Redesigning an antibody Fv against diadenosine hexaphosphate hydrolase

The starting design is an antibody Fv, a pair of heavy and light variable domains, set against a diadenosine hexaphosphate hydrolase from Alphaproteobacteria. All structures and binding outcomes here are computed predictions, not measurements.

Target sequence: MTNTMKRAWAEFVQPILRRPPEMQVAALCYRVTPKAEKQVLLITSRGTGRWIVPKGWPMDGKKAAEAALQEAWEEAGVTDCAAIEGHVGSYAYDKHLDHGYDAPVEVEVFKVRVKQLADIYPEHDQRTRRWVSPADAAEMVQEPGLKTILLEM

Starting design: VH: EVQLLESGGGLVQPGGSLRLSCAASGFTLEYVAMAWVRQAPGKGLEWVSRIQGRKGSGHYADSVKGRFTISRDNSKNTLYLQMNSLRAEDTAVYYCAGDPDYTGDGIYSLDNFYFNHWGQGTLVTVSS VL: DIQMTQSPSSLSASVGDRVTITCRASQSIVRFVAWYQQKPGKAPKLLIYKASDLHTGVPSRFSGSGSGTEFSLTISGLQPDDFATYYCQQDFGIPYTFGQGTKVEIK

Modelled complex:
């Protein structure tokens, strides 16, 4: 669904009914350190600098988990050596649109075991990335559903 | 023993350029996140820039973005700060800093955001 | 940018005193705070990281506490070597801002 179509739907329908959630996919990227500690990879959003997981819209011709891995490459430098380990949950947020409307978004989260990070990747000069414990990650992100997913790791 | 030694400071006119060096010994610079932190005379500390990862991704404070470039030469085990378009407010002691005690697993970029080793600093004065 | 506000700006104390320096962040930074000691003409020296973890070789009379927006550094039983300027630093988000410093002087 294009941004123009989302805006038109919001203008004609939303006052009576809440819009159906748009779907995004996210990669919950993790590693296990030599000391057997799990760490998750967070990145900063480009707009507000908030700590988030890599995420984006579904891609034509890709399964949801493959799209999540593609976002992890573009936004965090997770290489294609990574292992997709399956769906682990979903969370919701409201995305602010350019014309003052909020659109509900449901994010389907896929667990990804990281084997390698690249130093140069598409968004490396636009974002910060950080390995943190799941407990610290839960305190760093804002969405309650994502906090729950991180704490259950 | 870990040592960091800055050099290349001096007097420069506004609009000029200067290149700072930080020679590292006692550890391999390539695997360590490194930073530049500055301190204006009589003032507090200000983070300027960092470099991390094996190939060296750089990040910068807004006050220097577009004017300063952090880099390193792994064959010389040396960190650099190229400073262009210098302004009076860039006058400071510049410290090279990092956390060489942290060792990653060799597969992932090292990320460290606080500094347990510092050089002694090099003074940059920007004055007409 | 995340503002780090230290208080007090300076204090006078005697050997043996307990002193506490506070640092307030302009937003929650969880526990991502480091504390540094700096003597005149010298580079800073790390004391505390992650709000409360003591760096190797730092005397146990130094301690740190806090989370969210409020943090403190405490020196229990002040020694002559402890007269210096102290800085907090947030490492939650770029730029990694420092507090303005607290000078601890002999009374």
């Amino acid at each position: 669904m294009t941004n123009t179509m989302k805006r038109a739907w919001a203008e004609f329908v939303q006052p009576i009914l809440r819009r159906p959630p748009e779907m995004q996919v996210a990669a919950l990227c993790y590693r296990v350190t030599p000391k057997a500690e799990k760490q998750v990879l967070l990145i900063t959003s480009r707009g507000t600098g908030r700590w988030i997981v890599p995420k984006g819209w579904p891609m034509d011709g890709k399964k949801a988990a493959e799209a999540a891995l593609q976002e992890a490459w573009e936004e965090a430098g997770v290489t294609d050596c990574a292992a997709i380990e399956g769906h682990v949950g979903s969370y919701a947020y409201d995305k602010h649109l350019d014309h003052g409307y909020d659109a509900p978004v449901e994010v389907e989260v896929f667990k990804v075991r990281v084997k390698q990070l690249a130093d140069i990747y598409p968004e490396h000069d636009q974002r910060t990335r950080r390995w943190v414990s799941p407990a610290d990650a839960a305190e760093m992100v804002q969405e309650p559903g994502l906090k729950t997913i991180l704490l259950e790791m | 023993e870990v040592q960091l030694l800055e050099s290349g400071g001096g007097l420069v006119q506004p609009g000029g350029s200067l290149r700072l060096s930080c020679a590292a010994s006692g550890f391999t610079l390539e695997y360590v996140a490194m930073a530049w932190v500055r301190q204006a005379p009589g003032k507090g500390l200000e983070w300027v820039s960092r470099i991390q990862g094996r190939k060296g991704s750089g990040h910068y404070a807004d006050s220097v973005k577009g004017r300063f470039t952090i880099s390193r030469d792994n064959s010389k085990n040396t960190l650099y700060l190229q400073m262009n378009s210098l302004r009076a407010e860039d006058t400071a002691v510049y410290y090279c800093a990092g956390d060489p005690d942290y060792t990653g697993d060799g597969i992932y970029s090292l990320d460290n955001f606080y500094f347990n080793h510092w050089g002694q600093g090099t003074l940059v004065t920007v004055s007409s | 940018d995340i503002q780090m506000t230290q208080s007090p700006s300076s204090l006078s104390a005697s050997v043996g005193d307990r002193v506490t320096i506070t640092c307030r962040a302009s937003q929650s930074i969880v526990r991502f705070v480091a504390w540094y000691q700096q003597k005149p003409g010298k580079a800073p020296k790390l004391l505390i990281y992650k709000a409360s973890d003591l760096h190797t070789g730092v005397p146990s009379r130094f301690s740190g506490s806090g989370s969210g927006t409020e943090f403190s550094l405490t020196i229990s039983g002040l020694q002559p070597d402890d007269f210096a300027t102290y800085y907090c630093q947030q490492d939650f988000g770029i730029p990694y801002t420092f507090g303005q410093g607290t000078k601890v002087e002999i009374k």

Residues are numbered sequentially along each chain, not by an antibody numbering scheme. Those labelled heavy or light belong to the Fv.

The Fv sits across a target strand and a neighbouring helix. In CDR-H3, heavy Tyr108 lies against target Arg31, Val114, Lys115 and Trp131, while heavy Phe113 rests on target Arg130. From CDR-H2, the main chain of heavy Arg54 hydrogen-bonds to target Asp119. CDR-L1 faces the helix, where light Arg31 forms salt bridges with target Asp136 and Glu139. In CDR-L3, light Asp91 pairs with target Arg130, and light Phe92 covers target Trp51 and Met140. Each round alters the template, meaning the best design so far, and is judged against it.

Round 1. With methionine in place of heavy Tyr108 and serine in place of light Phe92, the design ranks far lower. Both aromatic rings had broad contacts, the first with target Arg31, Val114, Lys115 and Trp131, the second with target Trp51 and Met140. The variant cannot be placed reliably on the target. Losing two flat packing surfaces is a plausible cause, though their shares cannot be separated. The template stays.

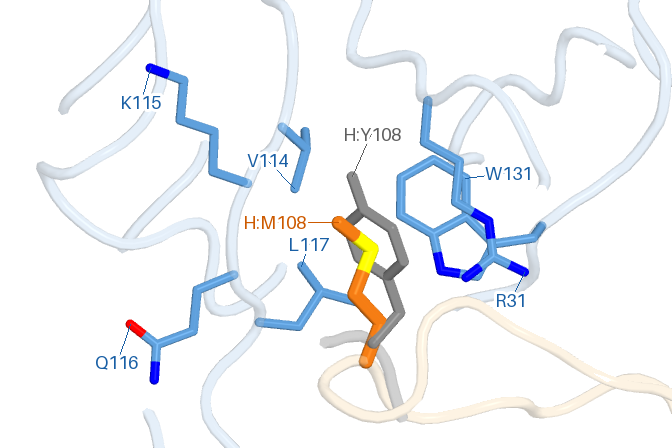
Methionine in place of heavy Tyr108 near target Arg31, Val114, Lys115 and Trp131, with the old side chain gray, the new one orange and target residues blue. Throughout, dashed lines are the polar contacts of just the one model drawn; the description keeps to bonds found in a majority of the models.

Round 2. Serine in place of heavy Tyr108, together with asparagine in place of light Arg31, gives a predicted loss. Neither new residue keeps a lasting contact. Serine lacks the ring that lay across the target surface, and neutral asparagine cannot form the salt bridges to target Asp136 and Glu139. Light Val30 gains contact with target Asp136, evidently too little to compensate, and the pair is dropped.

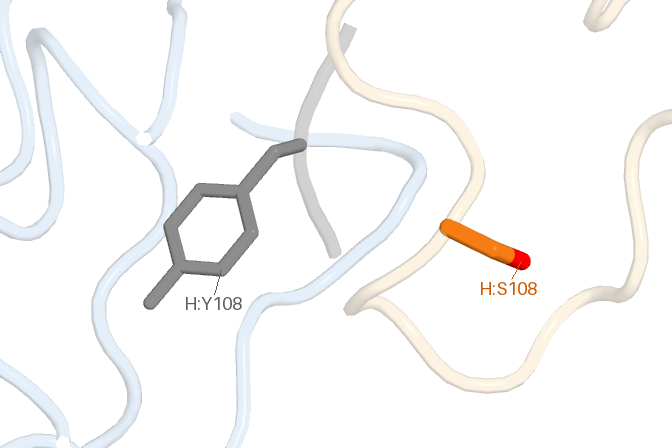
Serine in place of heavy Tyr108, with the old binder overlaid on the new pose and no target residue near enough to draw.

Round 3. Leucine in place of heavy Phe113, in CDR-H3, leaves the ranking about level. The phenyl ring rested on target Arg130, whereas leucine makes no consistent contact. Aromatic rings often stack well against arginine, but this one appears to contribute little. The template keeps phenylalanine.

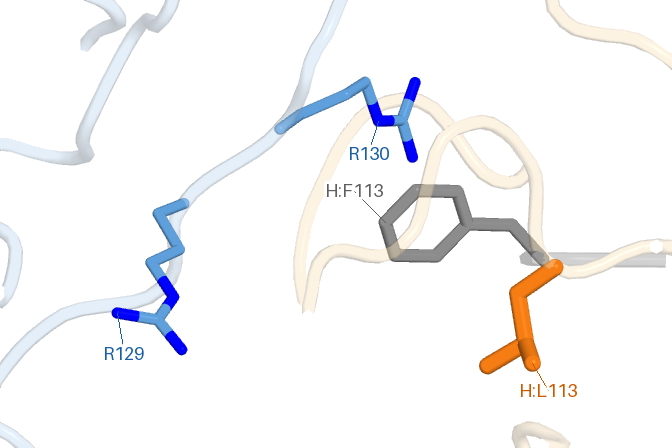
Leucine in place of heavy Phe113, beside target Arg129 and Arg130.

Round 4. Lysine in place of heavy Arg50 and aspartate in place of heavy Tyr102 bring no appreciable predicted change. The arginine, in CDR-H2, only grazed target Thr128, and the tyrosine, in CDR-H3, hydrogen-bonded to target Arg31. Neither replacement engages the target, so both contacts look dispensable. Neither substitution is kept.

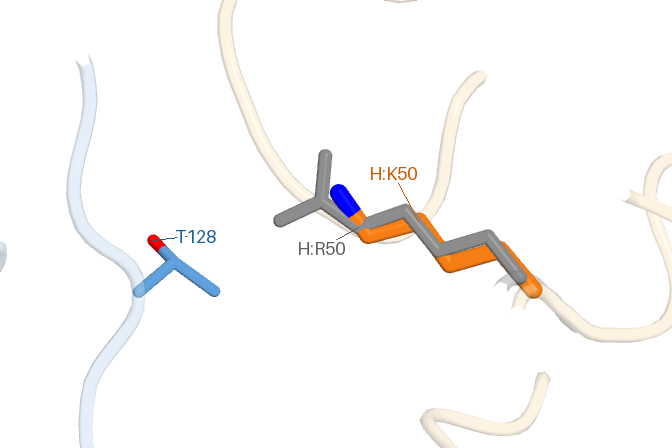
Lysine in place of heavy Arg50, shown with target Thr128.

Round 5. Methionine in place of heavy Phe113 and asparagine in place of light Phe92 produce a large predicted loss. The rings had met target Arg130 and the target Trp51–Met140 patch, respectively, and no dependable pose remains. Since heavy position 113 tolerated leucine, suspicion falls on the small, polar asparagine, a poor match for a hydrophobic patch. Methionine is not tested alone, however. The template is unchanged.

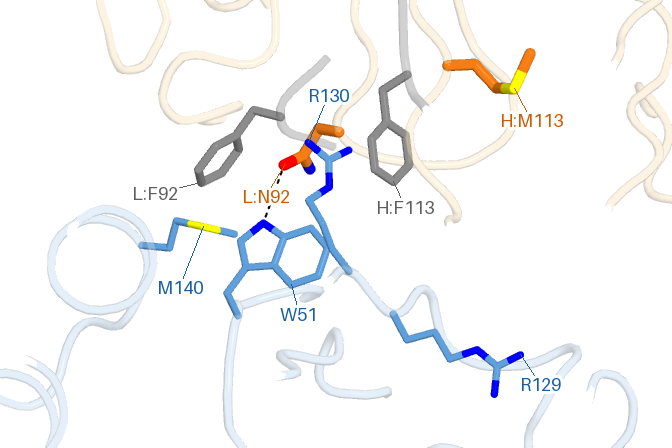
Asparagine in place of light Phe92 and methionine in place of heavy Phe113, with target Trp51, Arg129, Arg130 and Met140.

Round 6. A variant with arginine in place of both heavy Gly56 and light Val30 ranks far worse. The glycine, in CDR-H2, had no regular contact, while the valine, in CDR-L1, lay against target Glu139. Arginine might seem a natural partner for that glutamate, yet the complex has no convincing pose. Added bulk or the loss of glycine's backbone freedom could be responsible. Both substitutions are discarded.

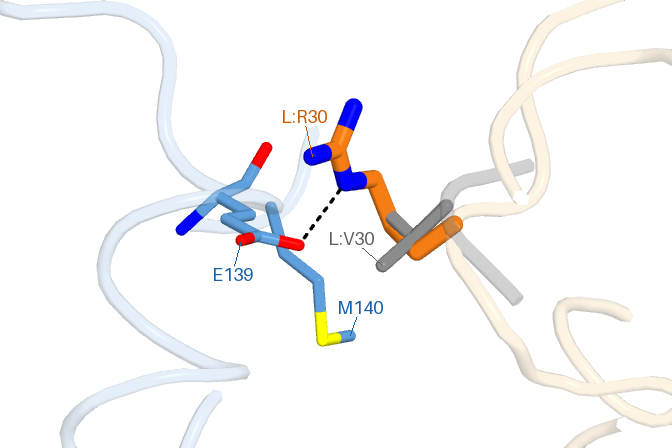
Arginine in place of light Val30, next to target Glu139 and Met140.

Round 7. With threonine in place of heavy Arg50 and histidine in place of heavy Asp105, the design ranks much as before. The faint touch on target Thr128 disappears, as does the contact that the CDR-H3 aspartate made with target Pro34, and neither new residue finds a partner. As in round 4, heavy position 50 seems permissive. The template stands.

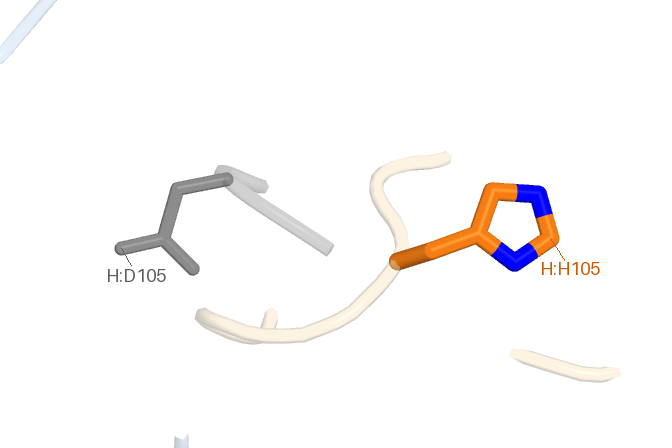
Histidine in place of heavy Asp105, with the old binder superimposed on the new pose and no target residue within drawing range.

Round 8. Serine in place of heavy Arg54 and histidine in place of light Phe32 rank far below the template. The arginine bonded to target Asp119 through its main chain, and the CDR-L1 phenylalanine lay among target Arg130, Asp136 and Met140. The variant's placement is uncertain. A smaller, more polar ring may fill that site poorly, and removing a positive charge near an aspartate may also cost something. The pair is not retained.

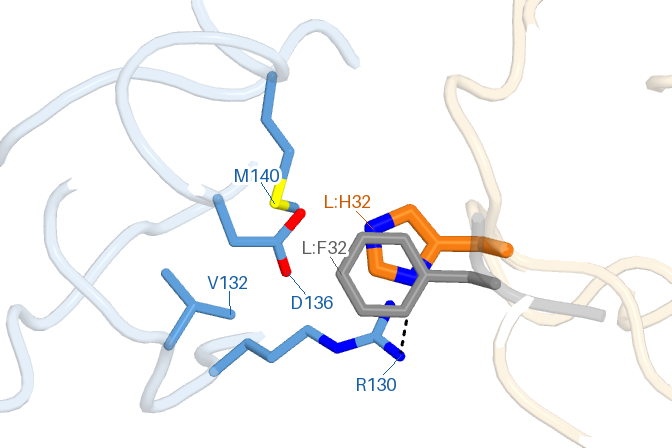
Histidine in place of light Phe32, among target Arg130, Val132, Asp136 and Met140.

Round 9. Leucine in place of heavy Ile107, in CDR-H3, gives a predicted gain. Isoleucine lay against target Lys115, whereas leucine only brushes target Arg31, so its own contacts do not explain the result. Further along the loop, the main chain of heavy Asp111 gains a hydrogen bond to target Arg130. Moving the side-chain branch away from the backbone may let the loop settle differently. This variant becomes the template.

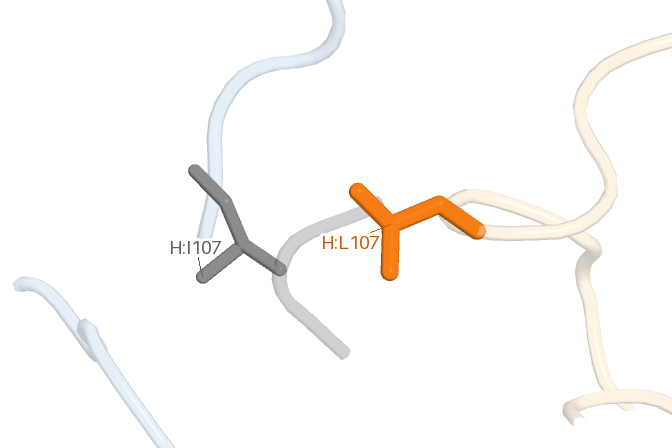
Leucine in place of heavy Ile107, with the old binder laid over the new pose and no target residue close enough to show.

Round 10. Isoleucine in place of heavy Leu110 and tyrosine in place of light Phe32 lead to a large predicted loss. In the template, this CDR-H3 leucine touches target Gln39 and Val132, and the phenylalanine rests on target Met140. The variant has no trustworthy pose. Both changes look conservative, but branching beside the backbone could disturb the loop, and an extra hydroxyl could crowd the ring's site. Neither is carried forward.

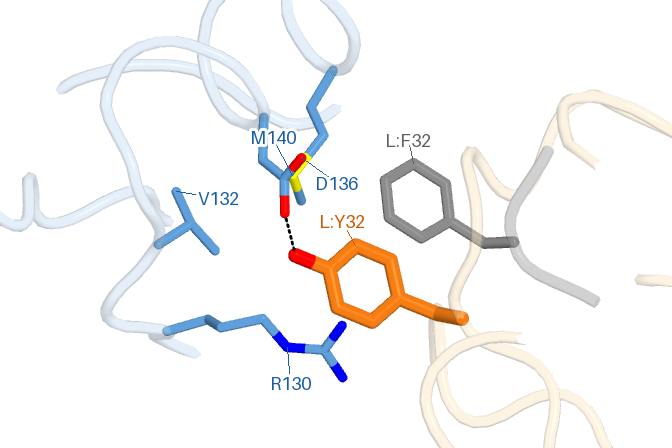
Tyrosine in place of light Phe32, with target Arg130, Val132, Asp136 and Met140.

Round 11. With tryptophan in place of heavy Leu107 and serine in place of heavy Asp111, the design ranks higher. The leucine's slight touch on target Arg31 goes, and tryptophan makes no persistent contact in this model. Serine keeps the main-chain bond to target Arg130 but gives up the aspartate's packing there and its contacts with target Trp131. Heavy Leu110 now makes the backbone-to-backbone bond with that tryptophan. CDR-H3 may fit the target strand better this way, though neither substitution can be credited alone. Both enter the template.

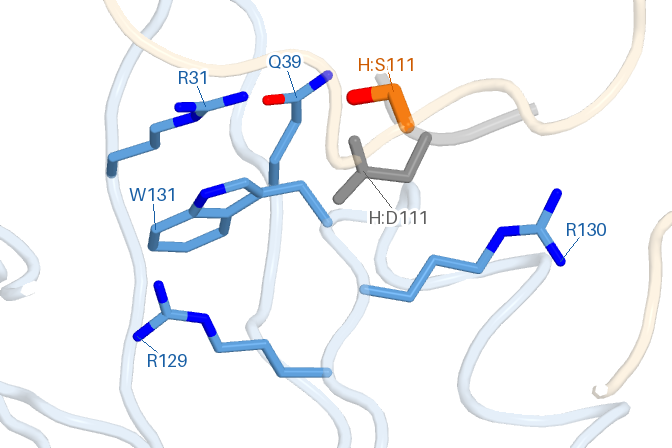
Serine in place of heavy Asp111, near target Arg31, Gln39, Arg129, Arg130 and Trp131.

Round 12. Aspartate in place of heavy Gln52 and asparagine in place of heavy Tyr108 rank far lower. Heavy position 52, in CDR-H2, has no stable contact before or after. The tyrosine, by now lying against target Leu117 and bonding to its backbone, gives way to a short amide that merely skims target Arg31. The pose shifts: heavy Asp105 trades its salt bridge with target Arg31 for one with target Arg129, heavy Leu110 leaves that Arg129, and heavy Arg54 loses its bond to target Asp119. The ring may have been holding the loop in position. The template is retained.

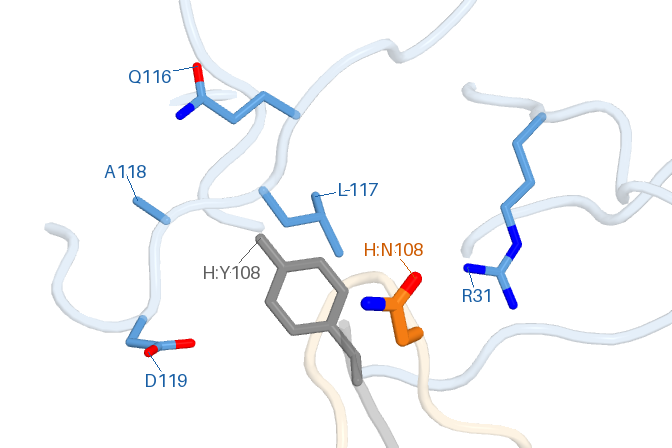
Asparagine in place of heavy Tyr108, with target Arg31, Gln116, Leu117 and Asp119.

Round 13. Serine in place of heavy Lys55, in CDR-H2, yields a predicted loss. Lysine lay against target Asp119 and bonded to it through the main chain, while serine touches target His124 instead. Heavy Arg54 swaps its own main-chain bond to target Asp119 for a salt bridge, and heavy Phe113 reaches target Thr128. Meanwhile heavy Leu110 and Ser111 lose their bonds to target Trp131 and Arg130. The long, basic side chain seems to support a seating that also suits CDR-H3, so lysine stays.

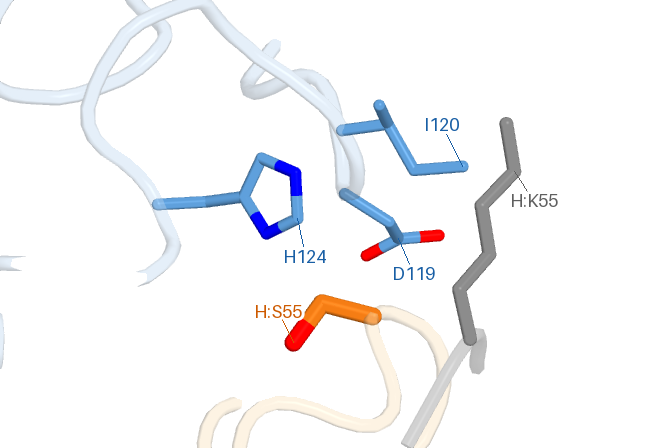
Serine in place of heavy Lys55 near target Asp119, Ile120 and His124, with the old binder overlaid on the new pose.

Round 14. Tyrosine in place of light Phe92 ranks about even with the template. The ring still covers target Trp51 and Met140, and the main-chain bond to target Arg130 persists, although the one to target Trp51 is lost. The patch apparently accepts either aromatic residue. The substitution is not adopted here.

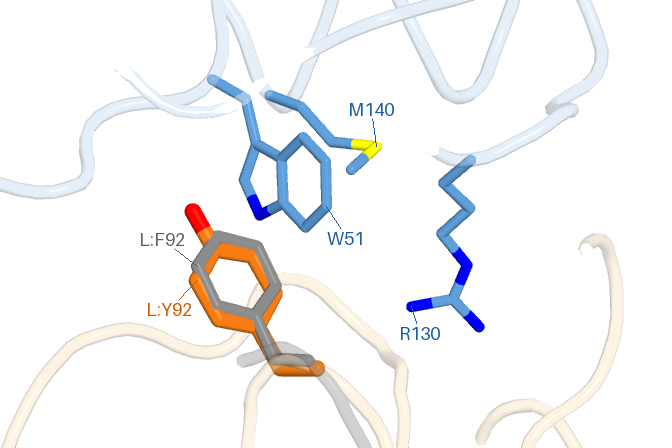
Tyrosine in place of light Phe92, against target Trp51, Arg130 and Met140.

Round 15. A design with glutamine in place of heavy Leu110 and leucine in place of light Phe92 ranks worse. Light Leu92 keeps the same partners as the ring. Glutamine, however, loses the packing on target Arg129 and Trp131 and the backbone pairing with the latter, leaving only glancing contact with target Arg130 and Trp131. Heavy Trp107 reaches target Leu117, but heavy Asp105 loses its salt bridge to target Arg31. The contacts implicate the polar glutamine, without clearing the smaller leucine. The template stays.

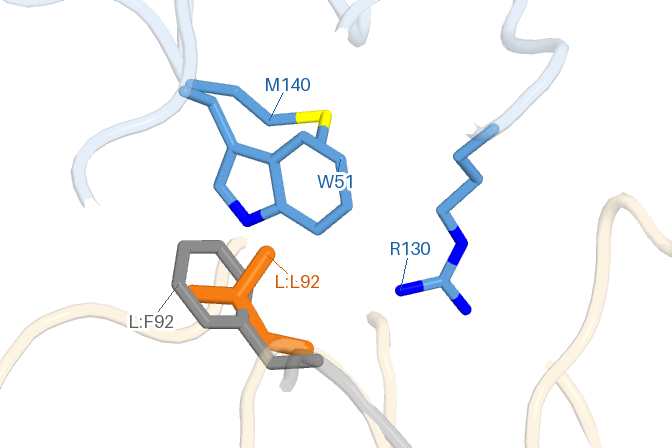
Leucine in place of light Phe92, beside target Trp51, Arg130 and Met140.

Round 16. Aspartate in place of heavy Gln52, combined with tyrosine in place of light Phe92, ranks better. Tyrosine preserves the packing on target Trp51 and Met140 and the main-chain bonds to target Trp51 and Arg130. Heavy position 52 again has no lasting contact. Because tyrosine alone was neutral in round 14, the gain seems to need the aspartate, by itself or in combination, though the contacts do not show why. This also points to the loss of heavy Tyr108 as the likelier problem in round 12. Both substitutions are kept.

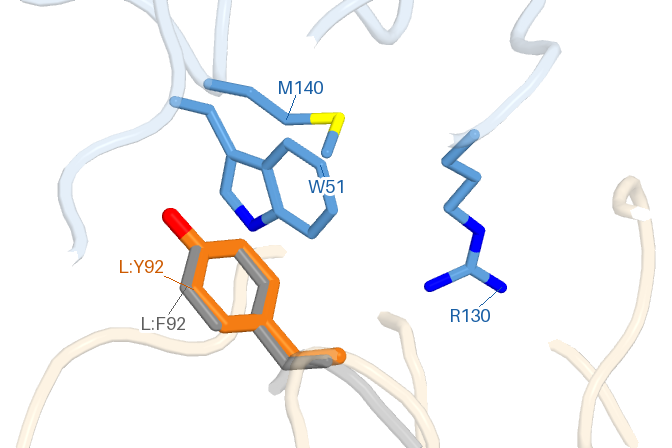
Tyrosine in place of light Phe92, shown with target Trp51, Arg130 and Met140.

The design from round 16 is the best overall. It ranks far higher than the start and has a confidently predicted interface. It carries heavy Asp52, Trp107 and Ser111 and light Tyr92. In its model, heavy Trp107 lies against target Arg31, Val114 and Lys115, much of the surface first occupied by heavy Tyr108, and heavy Ser111 hydrogen-bonds to target Arg31 and Arg130.

Final design: VH: EVQLLESGGGLVQPGGSLRLSCAASGFTLEYVAMAWVRQAPGKGLEWVSRIDGRKGSGHYADSVKGRFTISRDNSKNTLYLQMNSLRAEDTAVYYCAGDPDYTGDGWYSLSNFYFNHWGQGTLVTVSS VL: DIQMTQSPSSLSASVGDRVTITCRASQSIVRFVAWYQQKPGKAPKLLIYKASDLHTGVPSRFSGSGSGTEFSLTISGLQPDDFATYYCQQDYGIPYTFGQGTKVEIK

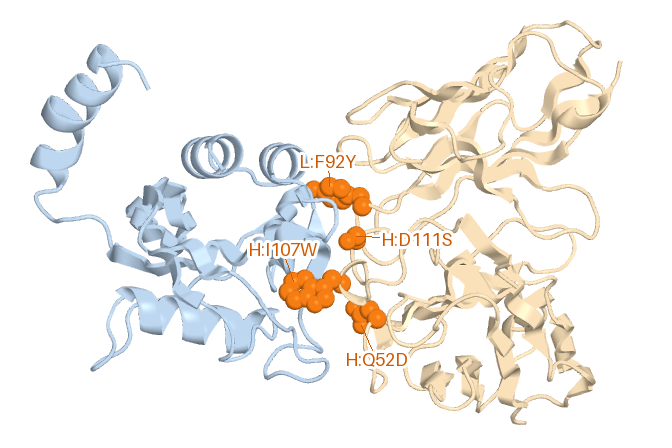
The whole final complex, with the target pale blue, the binder pale orange and side chains that differ from the start as orange spheres.

Against this target, the predictions favor a light chain that covers the hydrophobic patch and complements the charges around it. That means phenylalanine or tyrosine at light 92 over target Trp51 and Met140, and phenylalanine at light 32 beside target Met140. Light Arg31 faces target Asp136 and Glu139, and light Asp91, which was never varied, pairs with target Arg130.

On the heavy chain, the predictions favor a CDR-H3 that bonds to the target strand at Arg130 and Trp131 through its backbone, with leucine at heavy 110 and with tryptophan at heavy 107 paired with serine at heavy 111. They also favor keeping heavy Tyr108, a long basic residue at heavy 55 beside target Asp119, and aspartate at heavy 52 alongside light Tyr92. Heavy positions 50, 102, 105 and 113 tolerated some change in the starting design.

The clearest thing to avoid is shortening heavy Lys55 to serine. Small polar residues at light 92, any of the tested replacements for heavy Tyr108, heavy Leu110 or light Phe32, and the added arginines at heavy 56 and light 30 also accompany predicted losses, although each was tested only as part of a pair.